Stepwise changes to an antibody Fv against an Acetobacteraceae response regulator

Target, a response regulator from Acetobacteraceae, possibly a single domain: MPPSLSCCPEQGALVLIVEDEALQRISLMDLVEEAGYRVLEAADADQAMDVLERRSDIRIVMADVDMPGTMDGLGLVGIVRARWPSIDIIVTSGRGIPHSGTIPPRATFLPKPLNEHRVRGALEAFA

Starting Fv, VH and VL: VH: EVQLQESGPSLVKPSQTLSLTCSVTGDSITSYSWNWIRKFPGNKLEYMGYIRNDGGSQYNPSLESRISITRDTSKNQYYLQLNSVTTEDTATYFCARILVGSDSDYWGQGTTLTVSS VL: QAVVTQESALTTSPGETVTLTCRSSTGAITTSNAVNWVQEKPDHLFTGLIGGTSNRIPGVPARFSGSLIGDKAALTITGAQTEDEAIYFCALGQPRRVVFGGGTKLTVL

Here is the predicted structure of the unmutated complex.
Amino acid sequence: MPPSLSCCPEQGALVLIVEDEALQRISLMDLVEEAGYRVLEAADADQAMDVLERRSDIRIVMADVDMPGTMDGLGLVGIVRARWPSIDIIVTSGRGIPHSGTIPPRATFLPKPLNEHRVRGALEAFA
Amino acid sequence: EVQLQESGPSLVKPSQTLSLTCSVTGDSITSYSWNWIRKFPGNKLEYMGYIRNDGGSQYNPSLESRISITRDTSKNQYYLQLNSVTTEDTATYFCARILVGSDSDYWGQGTTLTVSS
Amino acid sequence: QAVVTQESALTTSPGETVTLTCRSSTGAITTSNAVNWVQEKPDHLFTGLIGGTSNRIPGVPARFSGSLIGDKAALTITGAQTEDEAIYFCALGQPRRVVFGGGTKLTVL
Repeated sequence: MPPSLSCCPEQGALVLIVEDEALQRISLMDLVEEAGYRVLEAADADQAMDVLERRSDIRIVMADVDMPGTMDGLGLVGIVRARWPSIDIIVTSGRGIPHSGTIPPRATFLPKPLNEHRVRGALEAFA
Repeated sequence: EVQLQESGPSLVKPSQTLSLTCSVTGDSITSYSWNWIRKFPGNKLEYMGYIRNDGGSQYNPSLESRISITRDTSKNQYYLQLNSVTTEDTATYFCARILVGSDSDYWGQGTTLTVSS
Repeated sequence: QAVVTQESALTTSPGETVTLTCRSSTGAITTSNAVNWVQEKPDHLFTGLIGGTSNRIPGVPARFSGSLIGDKAALTITGAQTEDEAIYFCALGQPRRVVFGGGTKLTVL
């Protein structure tokens, strides 16, 4: 018999935001929280991996694939799909949709500029 | 409507600690991120850091050795502490909730603090 | 460290269109970045205008618009009004900080 659900409505699911620009990261945390979700932040792929390895309750990863560095956002989301297949993935980019075959299966693409409507819509697609 | 108001001393001596309070009404500081920004003479703005909804803080690296941002959720207040001040810390200090995207931002009216012997 | 550069001062007249620019020393400002614009009026009155490069904050007059022009972010005031006389700052994010430009003092004569 599976464990019963909580006797109270669940608070929003936990979203890990991976974004290297502090202004965008702060804004995304606030927009995601306004949409009714809980948030964690990471400024790069290494921080994101540390959070993912420490937490088992992350439901959604929202990652900027425009991040510079040795492991970019596309590298990160590939690892997330492989190691945590139940986590839903939102890929954000200002450069348009990455070439076909570089986005993990079932990932959602969210083009910049981001706003409340787009962020809420992307999150609610997983409900 | 969300309102922010800074309070604290207007004068601090060099080498002392600057301490300011931001009182927030209209929303809970346990939601969103809350910022400190200062404006120097000559119109230069410097972002100092923020405190998150969970109480964790992030600081401008240039200030990291001297800055602390904390909160008291029962008073709906958050605080700035800046250690070892010099005359270069003379500025008007603002608390703010700054959002990117389509939401509103909110700024306090600012409090001017002078560091002088 | 990044330096964000703005015109130090601009003068316009009521009804004219004026464009303020914001440039980063670390490279082009692109659709991968986000730039905020804020207005400061006398007595330290700050009002947010634009977030995310082009998103007008609710309540901001439609004459204000944000965009990218070449390698820069831009704030355009279409049909400037005398009450638009103010200092305008842009802000750009870095990994651990938000960097403000030096501000543009706009005079409307």

The site centred on the target's helical stretch from Ala22 to Glu34, with strand residue Glu41 and the loops around Glu21, Asp66, Gly94 and Lys112. VH faced the acidic Asp30, Glu33, Glu34 and Glu41, while VL covered the start of the helix and the nearby loops. Antibody residues are marked VH or VL and numbered sequentially along each chain; unmarked residues belong to the target. Every structure and effect here was computed, and none was measured. Each step was compared with the parent sequence, the best design up to that point.

Step 1 was VH S31G+Y32W+R52P. VH Ser31 had grazed Glu33, VH Tyr32 had rested on Asp30 and Glu34 with a backbone hydrogen bond to Glu33, and VH Arg52 had lain against Met29 and formed a salt bridge with Glu41. Predicted affinity was far lower. No reliable pose emerged, but proline cannot replace the charge pair and may have distorted CDR-H2.

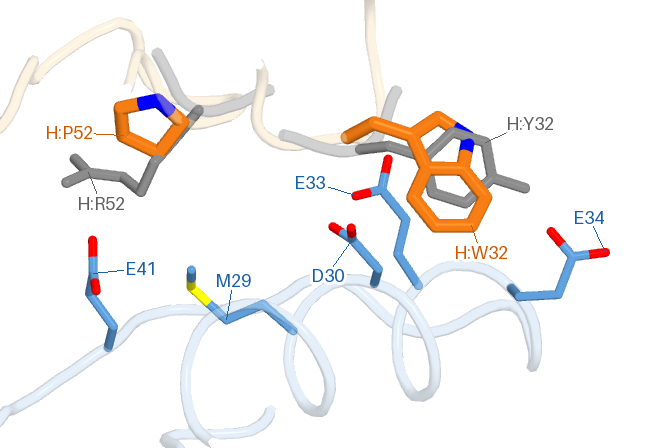
VH Y32W+R52P overlaid on the parent pose near Asp30, Glu34 and Glu41, with old side chains gray, new ones orange and target residues blue. These views use one predicted model apiece and draw its polar contacts as dashes; the discussion ignores those that don't recur across predictions.

Step 2, VH Y32L+R52E+S102A, changed the same tyrosine and arginine, along with VH Ser102 at the fringe of Asn115 and Glu116. It badly underperformed in silico, and its placement was uncertain. A glutamate facing Glu41 would probably turn attraction into repulsion.

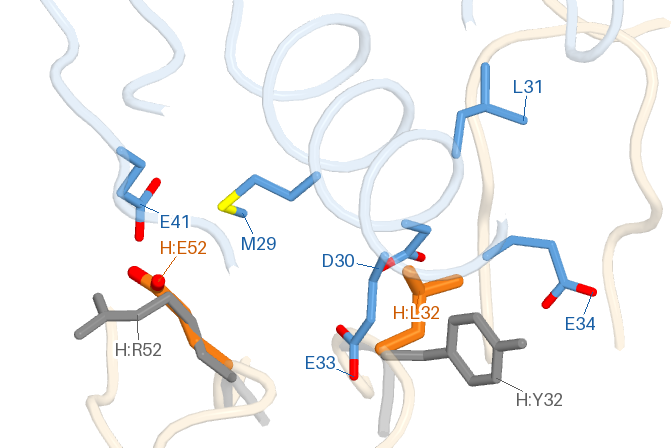
VH Y32L+R52E overlaid on the parent pose beside Asp30, Glu34 and Glu41.

Step 3 combined VH Y32L+Y50M with VL N33F. Besides VH Tyr32, it replaced VH Tyr50, which had touched Ile26 and Met29 and hydrogen-bonded to Glu41, and VL Asn33, a hydrogen-bond partner of Glu21. The variant was predicted to bind much more weakly. It had no dependable pose; stripping polar partners from two carboxylates was a plausible cause.

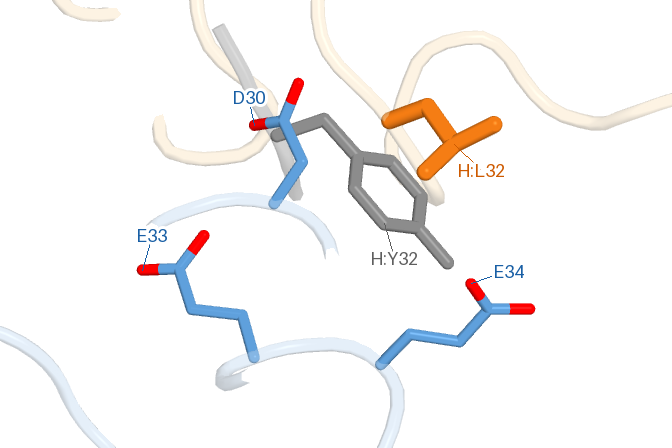
VH Y32L with Asp30, Glu33 and Glu34.

In step 4, VH T30Y joined VL A34H+A91W. VH Thr30 and VL Ala91 had only brushed Glu33 and Leu23, respectively, while VL Ala34 had sat against Gln24, its backbone bonded to Glu21. Predicted affinity fell sharply. The complex could not be placed with confidence, perhaps because three rings needed more room than the small residues had left.

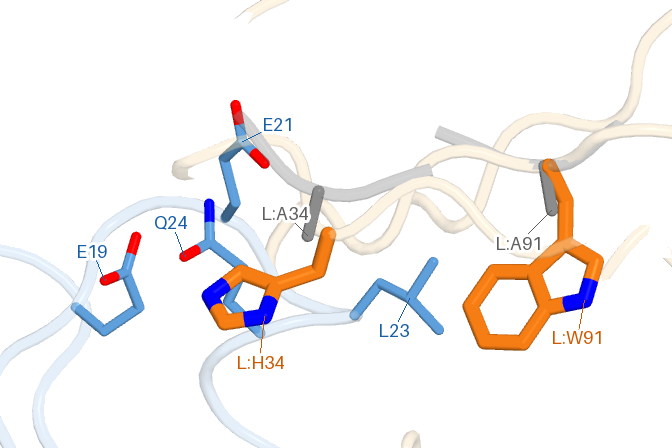
VL A34H+A91W overlaid on the parent pose near Glu21, Leu23 and Gln24.

Step 5 was VL N33H+G93K+R96K. VL Asn33 had bonded to Glu21, VL Gly93 had skimmed Glu21 through Leu23, and VL Arg96 had made no lasting contact. This variant fared far worse in silico. The Fv took a different pose, with VL Lys93 against Asp50 and VL His33 unengaged, suggesting that the original site no longer accommodated these loops.

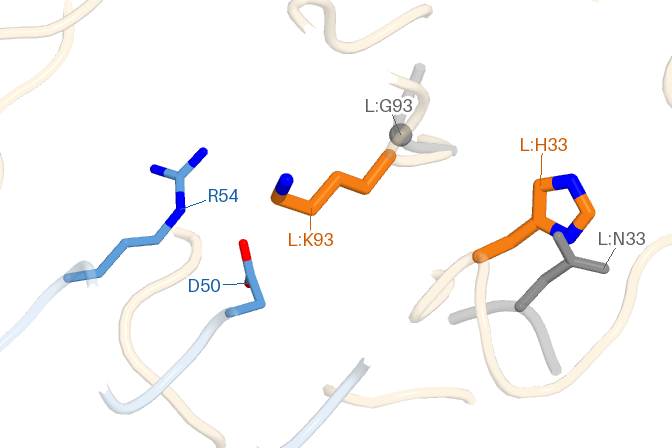
VL G93K+N33H near Asp50 and Arg54, with the parent overlaid on the variant's pose.

Step 6 brought together VH L99R and VL L92I+R97E. VH Leu99 had leaned on Asp30, whereas VL Leu92 had only just reached Glu21 and Leu23, and VL Arg97 Ala22. Predicted affinity was higher, and this became the parent sequence. VH Arg99 formed salt bridges with Asp30 and Glu34 and lay along Ser27 and Leu31. Nearby, VH Ile98 gained Leu23 and VH Val100 gained Gln24, although VH Tyr32 lost its hold on Asp30 and Glu33. Both VL positions stayed peripheral, so the likeliest explanation was a positive charge replacing a hydrocarbon beside two acids, though that swap was not tested alone.

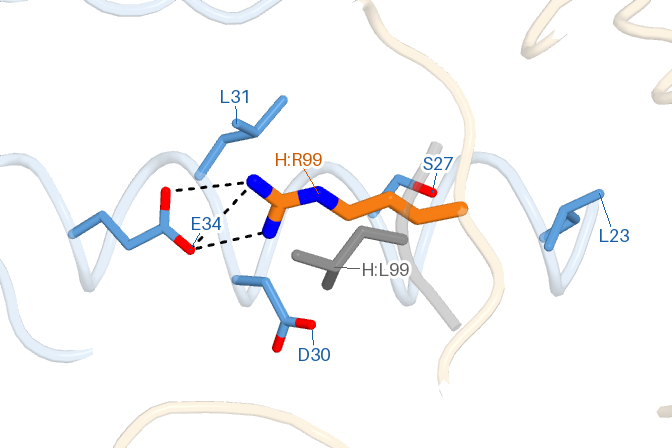
VH L99R among Ser27, Asp30, Leu31 and Glu34.

Step 7 tried VL S32Q+A34T+P95Y. VL Ser32 had hydrogen-bonded to Asp66 and, through its backbone, to Gln24 and Lys112. The backbones of VL Ala34 and VL Pro95 had bonded to Glu21 and Arg25, respectively. The result was predicted to bind far more weakly. VL Gln32 reached Gly94 and VL Thr34 bonded to Gln24, but the backbone bonds to Lys112, Glu21 and Arg25 vanished. The new side-chain contacts apparently could not make up for them.

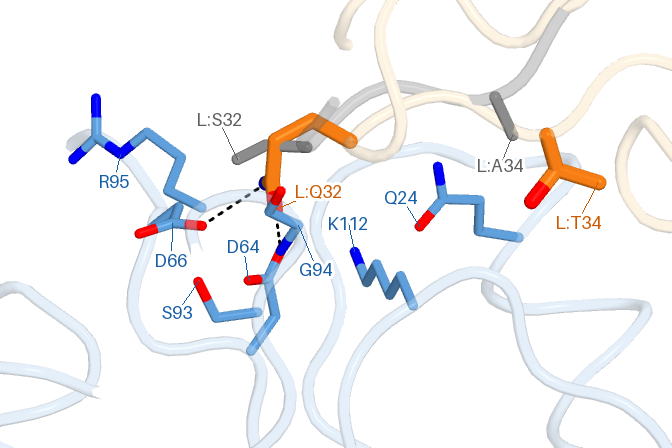
VL S32Q+A34T with Gln24, Asp66, Gly94 and Lys112.

Step 8 paired VH D103I with VL N36Y+G93P. VH Asp103 had sat near the like charges of Glu34 and Glu116, VL Asn36 against Leu23, and VL Gly93 at the helix start. Predicted affinity dropped steeply, and no trustworthy pose remained. Any relief of repulsion may have been outweighed by crowding near Leu23.

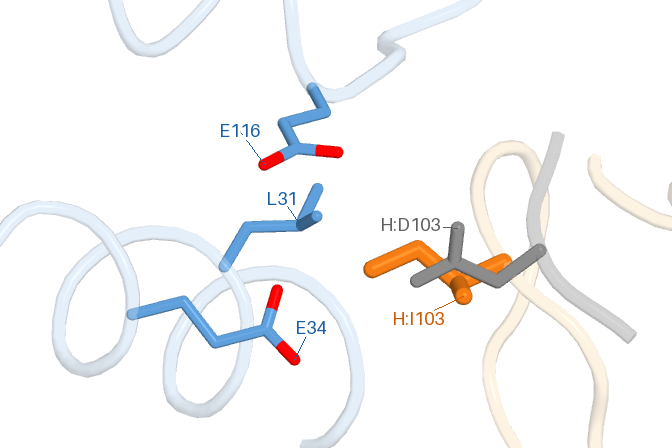
VH D103I near Leu31, Glu34 and Glu116.

Step 9 was VH Y32P with VL T31S+A34Q. VH Tyr32 had by then touched only Glu34, VL Thr31 had contacted Gly94 and bonded to its backbone, and VL Ala34 had engaged Glu21 and Gln24. The variant underperformed by a wide margin in silico. The hydrogen bonds at both VL positions survived, and VL Gln34 added Pro113, while VH Ile98 lost Leu23 and VH Arg99 lost Leu31. These modest shifts did not explain so large a decline.

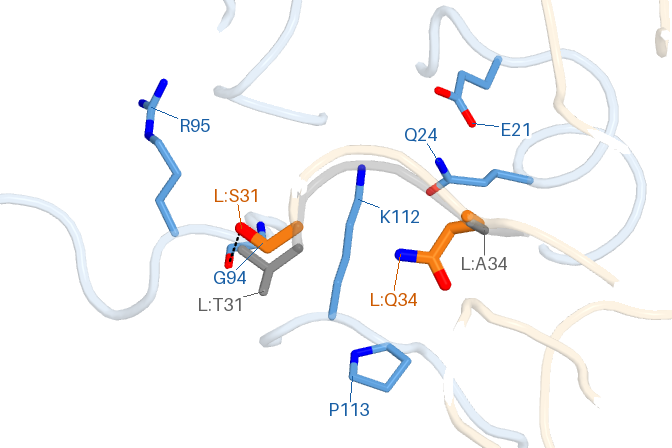
VL A34Q+T31S with Glu21, Gln24, Gly94 and Pro113.

In step 10, VH Q58K+R97E accompanied VL A34L. VH Gln58 had been at the edge of Glu41, VH Arg97 had lacked a stable target contact, and VL Ala34 had adjoined Gln24. Binding was predicted to be much weaker, with the pose unresolved. Leucine may have been too large, or reversing the charge at the base of CDR-H3 may have unsettled that loop.

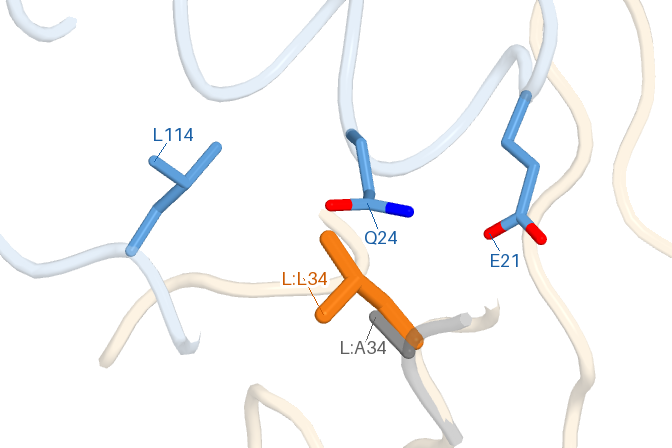
VL A34L overlaid on the parent pose near Glu21, Gln24 and Leu114.

Step 11 combined VH S33V+D103E and VL G93V. VH Ser33 had bonded to Asp30 through both side chain and backbone, VH Asp103 had neighboured two glutamates, and VL Gly93 had lain just off Ala22. Predicted affinity was much lower. Without a credible pose, the cause stayed open, although VH Glu103 kept the like charge and VL Val93 added bulk where there had been no side chain.

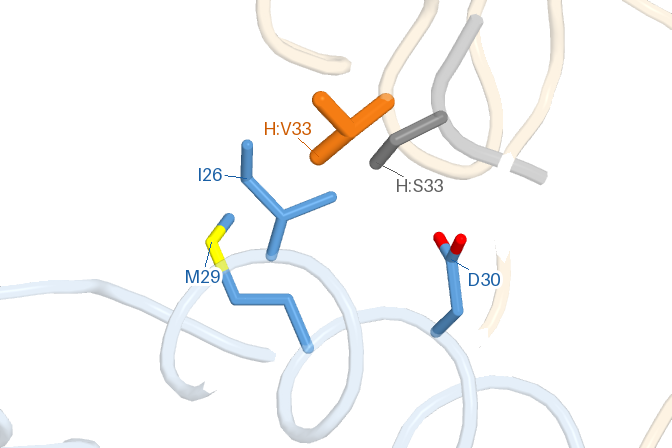
VH S33V beside Ile26, Met29 and Asp30.

Step 12 introduced VH Y50D+G101L and VL N55L. VH Tyr50 had contacted Ile26 and bonded to Glu41, VH Gly101 had grazed Leu114 and Asn115, and VL Asn55 had bonded to the Leu114 backbone. The variant strongly underperformed in silico. VH Leu101 nestled against Ser27, Leu28, Leu31 and Leu114 and made a backbone bond with Glu116. However, VH Asp50 scarcely reached Ile26, and the replaced residues' bonds to Glu41 and Leu114 were gone, losses that probably outweighed the new packing.

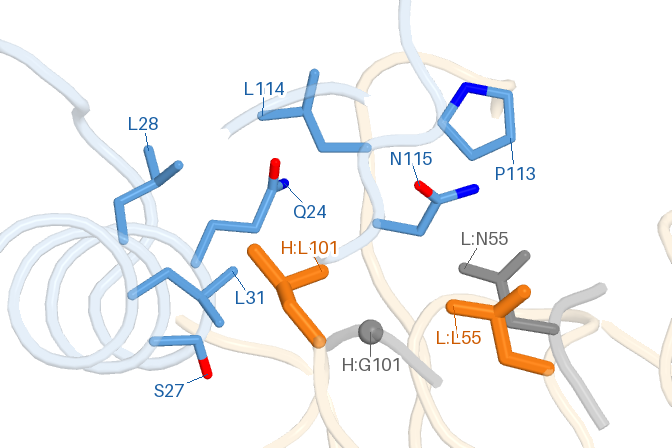
VH G101L and VL N55L with Ser27, Leu28, Leu31, Leu114 and Asn115.

Step 13 was VH Y32E with VL G93F+P95Y, replacing the tyrosine on Glu34, the glycine by Ala22 and the proline whose backbone bonded to Arg25. Predicted affinity declined greatly, and the binding mode was undetermined. An extra acid facing an acidic patch and two new rings in CDR-L3 were both possible causes.

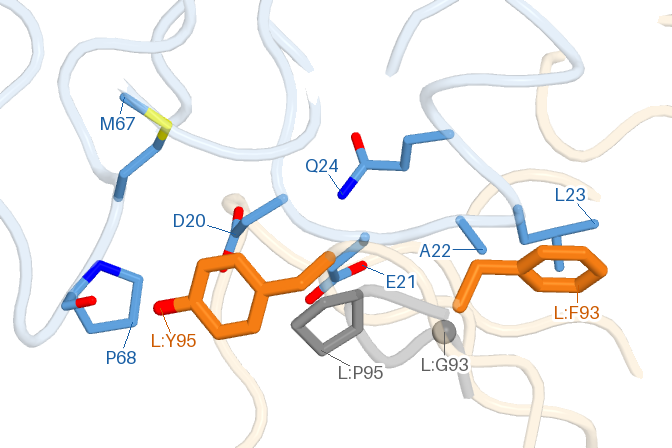
VL P95Y+G93F overlaid on the parent pose near Asp20, Glu21, Ala22 and Leu23.

Step 14 joined VH Y32D+R97G to VL S54H. VH Tyr32 had rested on Glu34, VH Arg97 had held no steady contact, and VL Ser54 had brushed Pro113. This design was predicted to bind far more weakly. The pose shifted, VH Asp32 sat close to Asp30, and the other new residues did not engage the target. Repulsion between the aspartates probably contributed.

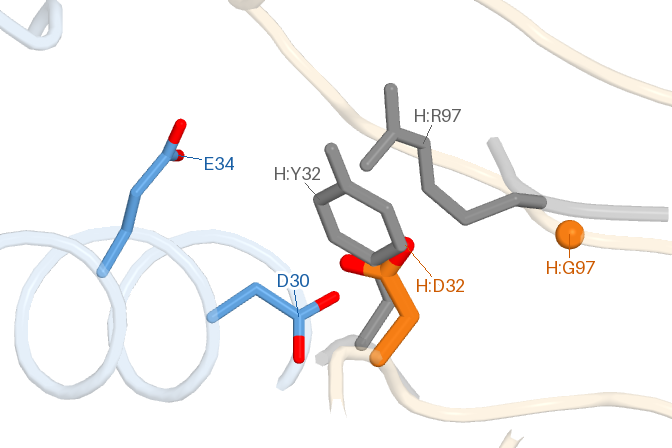
VH Y32D+R97G with Asp30 and Glu34.

Step 15 took VH Y32F with VL S32R+G93F. It altered the tyrosine on Glu34, the serine linking Gln24, Asp66 and Lys112, and the glycine by the helix start. Predicted affinity was far below the parent's, and no convincing pose was found. Arginine might have complemented Asp66, but it also brought bulk and a positive charge toward Lys112.

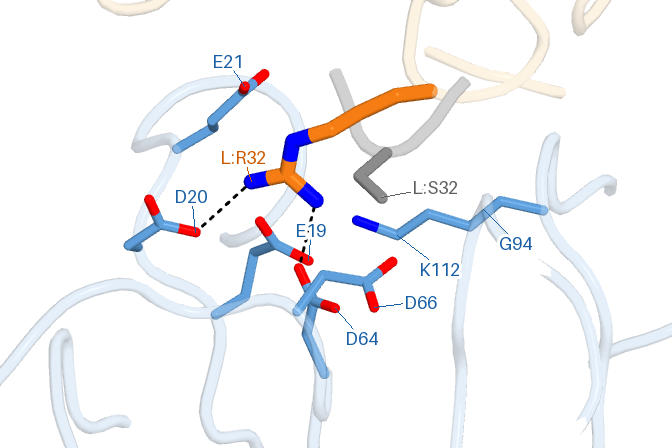
VL S32R near Asp66, Gly94 and Lys112.

Step 16 was VH R99L+S102E with VL E97N. VH Arg99 had bridged Asp30 and Glu34, while VH Ser102 and VL Glu97 had only skimmed Asn115 and Ala22, respectively. The variant underperformed in silico. VH Leu99 touched Ser27 and Asp30 without the salt bridges, VH Ser33 lost its side-chain bond to Asp30, and the other swaps added no contact. This supported the reading that the arginine had driven step 6.

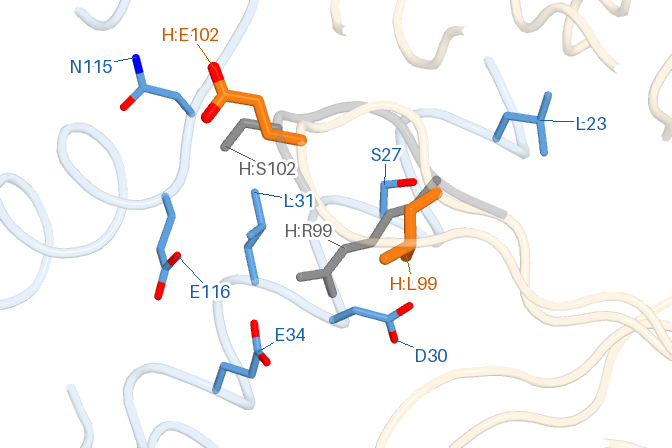
VH R99L+S102E with Asp30, Glu34, Asn115 and Glu116.

Step 17 combined VH S33I with VL T31R+E97D. VH Ser33 had hydrogen-bonded to Asp30, VL Thr31 to the Gly94 backbone, and VL Glu97 had lain just off Ala22. The variant was predicted to bind more tightly and was kept. VH Ile33 retained the backbone bond to Asp30 and packed against Ile26, Met29 and Asp30, and VH Tyr50 gained a bond to Arg25. VL Arg31 touched Gly94 without the hydrogen bond, and VL Asp97 stayed marginal. Covering the helix's nonpolar patch probably helped, though the swaps were not separated. The similar valine in step 11 had come with different companion swaps, which may explain the contrast.

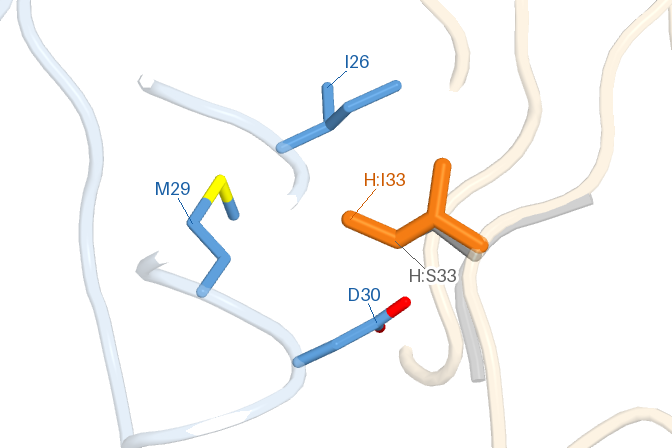
VH S33I against Ile26, Met29 and Asp30.

The best design came from step 17. It carried VH S33I+L99R and VL T31R+L92I+R97D relative to the start, with a confidently modelled interface and far higher predicted affinity.

Final Fv: VH: EVQLQESGPSLVKPSQTLSLTCSVTGDSITSYIWNWIRKFPGNKLEYMGYIRNDGGSQYNPSLESRISITRDTSKNQYYLQLNSVTTEDTATYFCARIRVGSDSDYWGQGTTLTVSS VL: QAVVTQESALTTSPGETVTLTCRSSTGAITRSNAVNWVQEKPDHLFTGLIGGTSNRIPGVPARFSGSLIGDKAALTITGAQTEDEAIYFCAIGQPRDVVFGGGTKLTVL

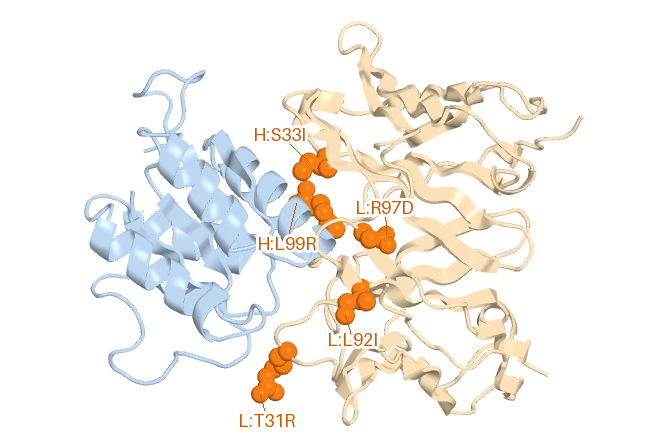
The final complex, with the target pale blue, the Fv pale orange and side chains that differ from the start as orange spheres.

Overall, the predictions favored a binder matched to both the acidic and nonpolar parts of the helix. That meant arginine at VH 99 for Asp30 and Glu34, isoleucine at VH 33 over Ile26 and Met29, and VH Tyr50 and VH Arg52 retained for Glu41. VH Ile98, VH Val100 and VL Val98 supplied nonpolar cover for Leu23. The favored designs also kept the compact VL Ser32, VL Asn33 and VL Ala34 for hydrogen bonds to Glu21, Gln24, Asp66 and Lys112, along with the CDR-L3 backbone bonds to Ala22 and Arg25.

The predictions disfavored variants with acids at VH 32, 50 or 52, larger residues at VL 32, 34 or 93, or any tested replacement of VH Tyr32. Because swaps always came in groups, these were patterns to avoid and not verdicts on single residues. Extra packing was not enough in the variants that gave up several established hydrogen bonds.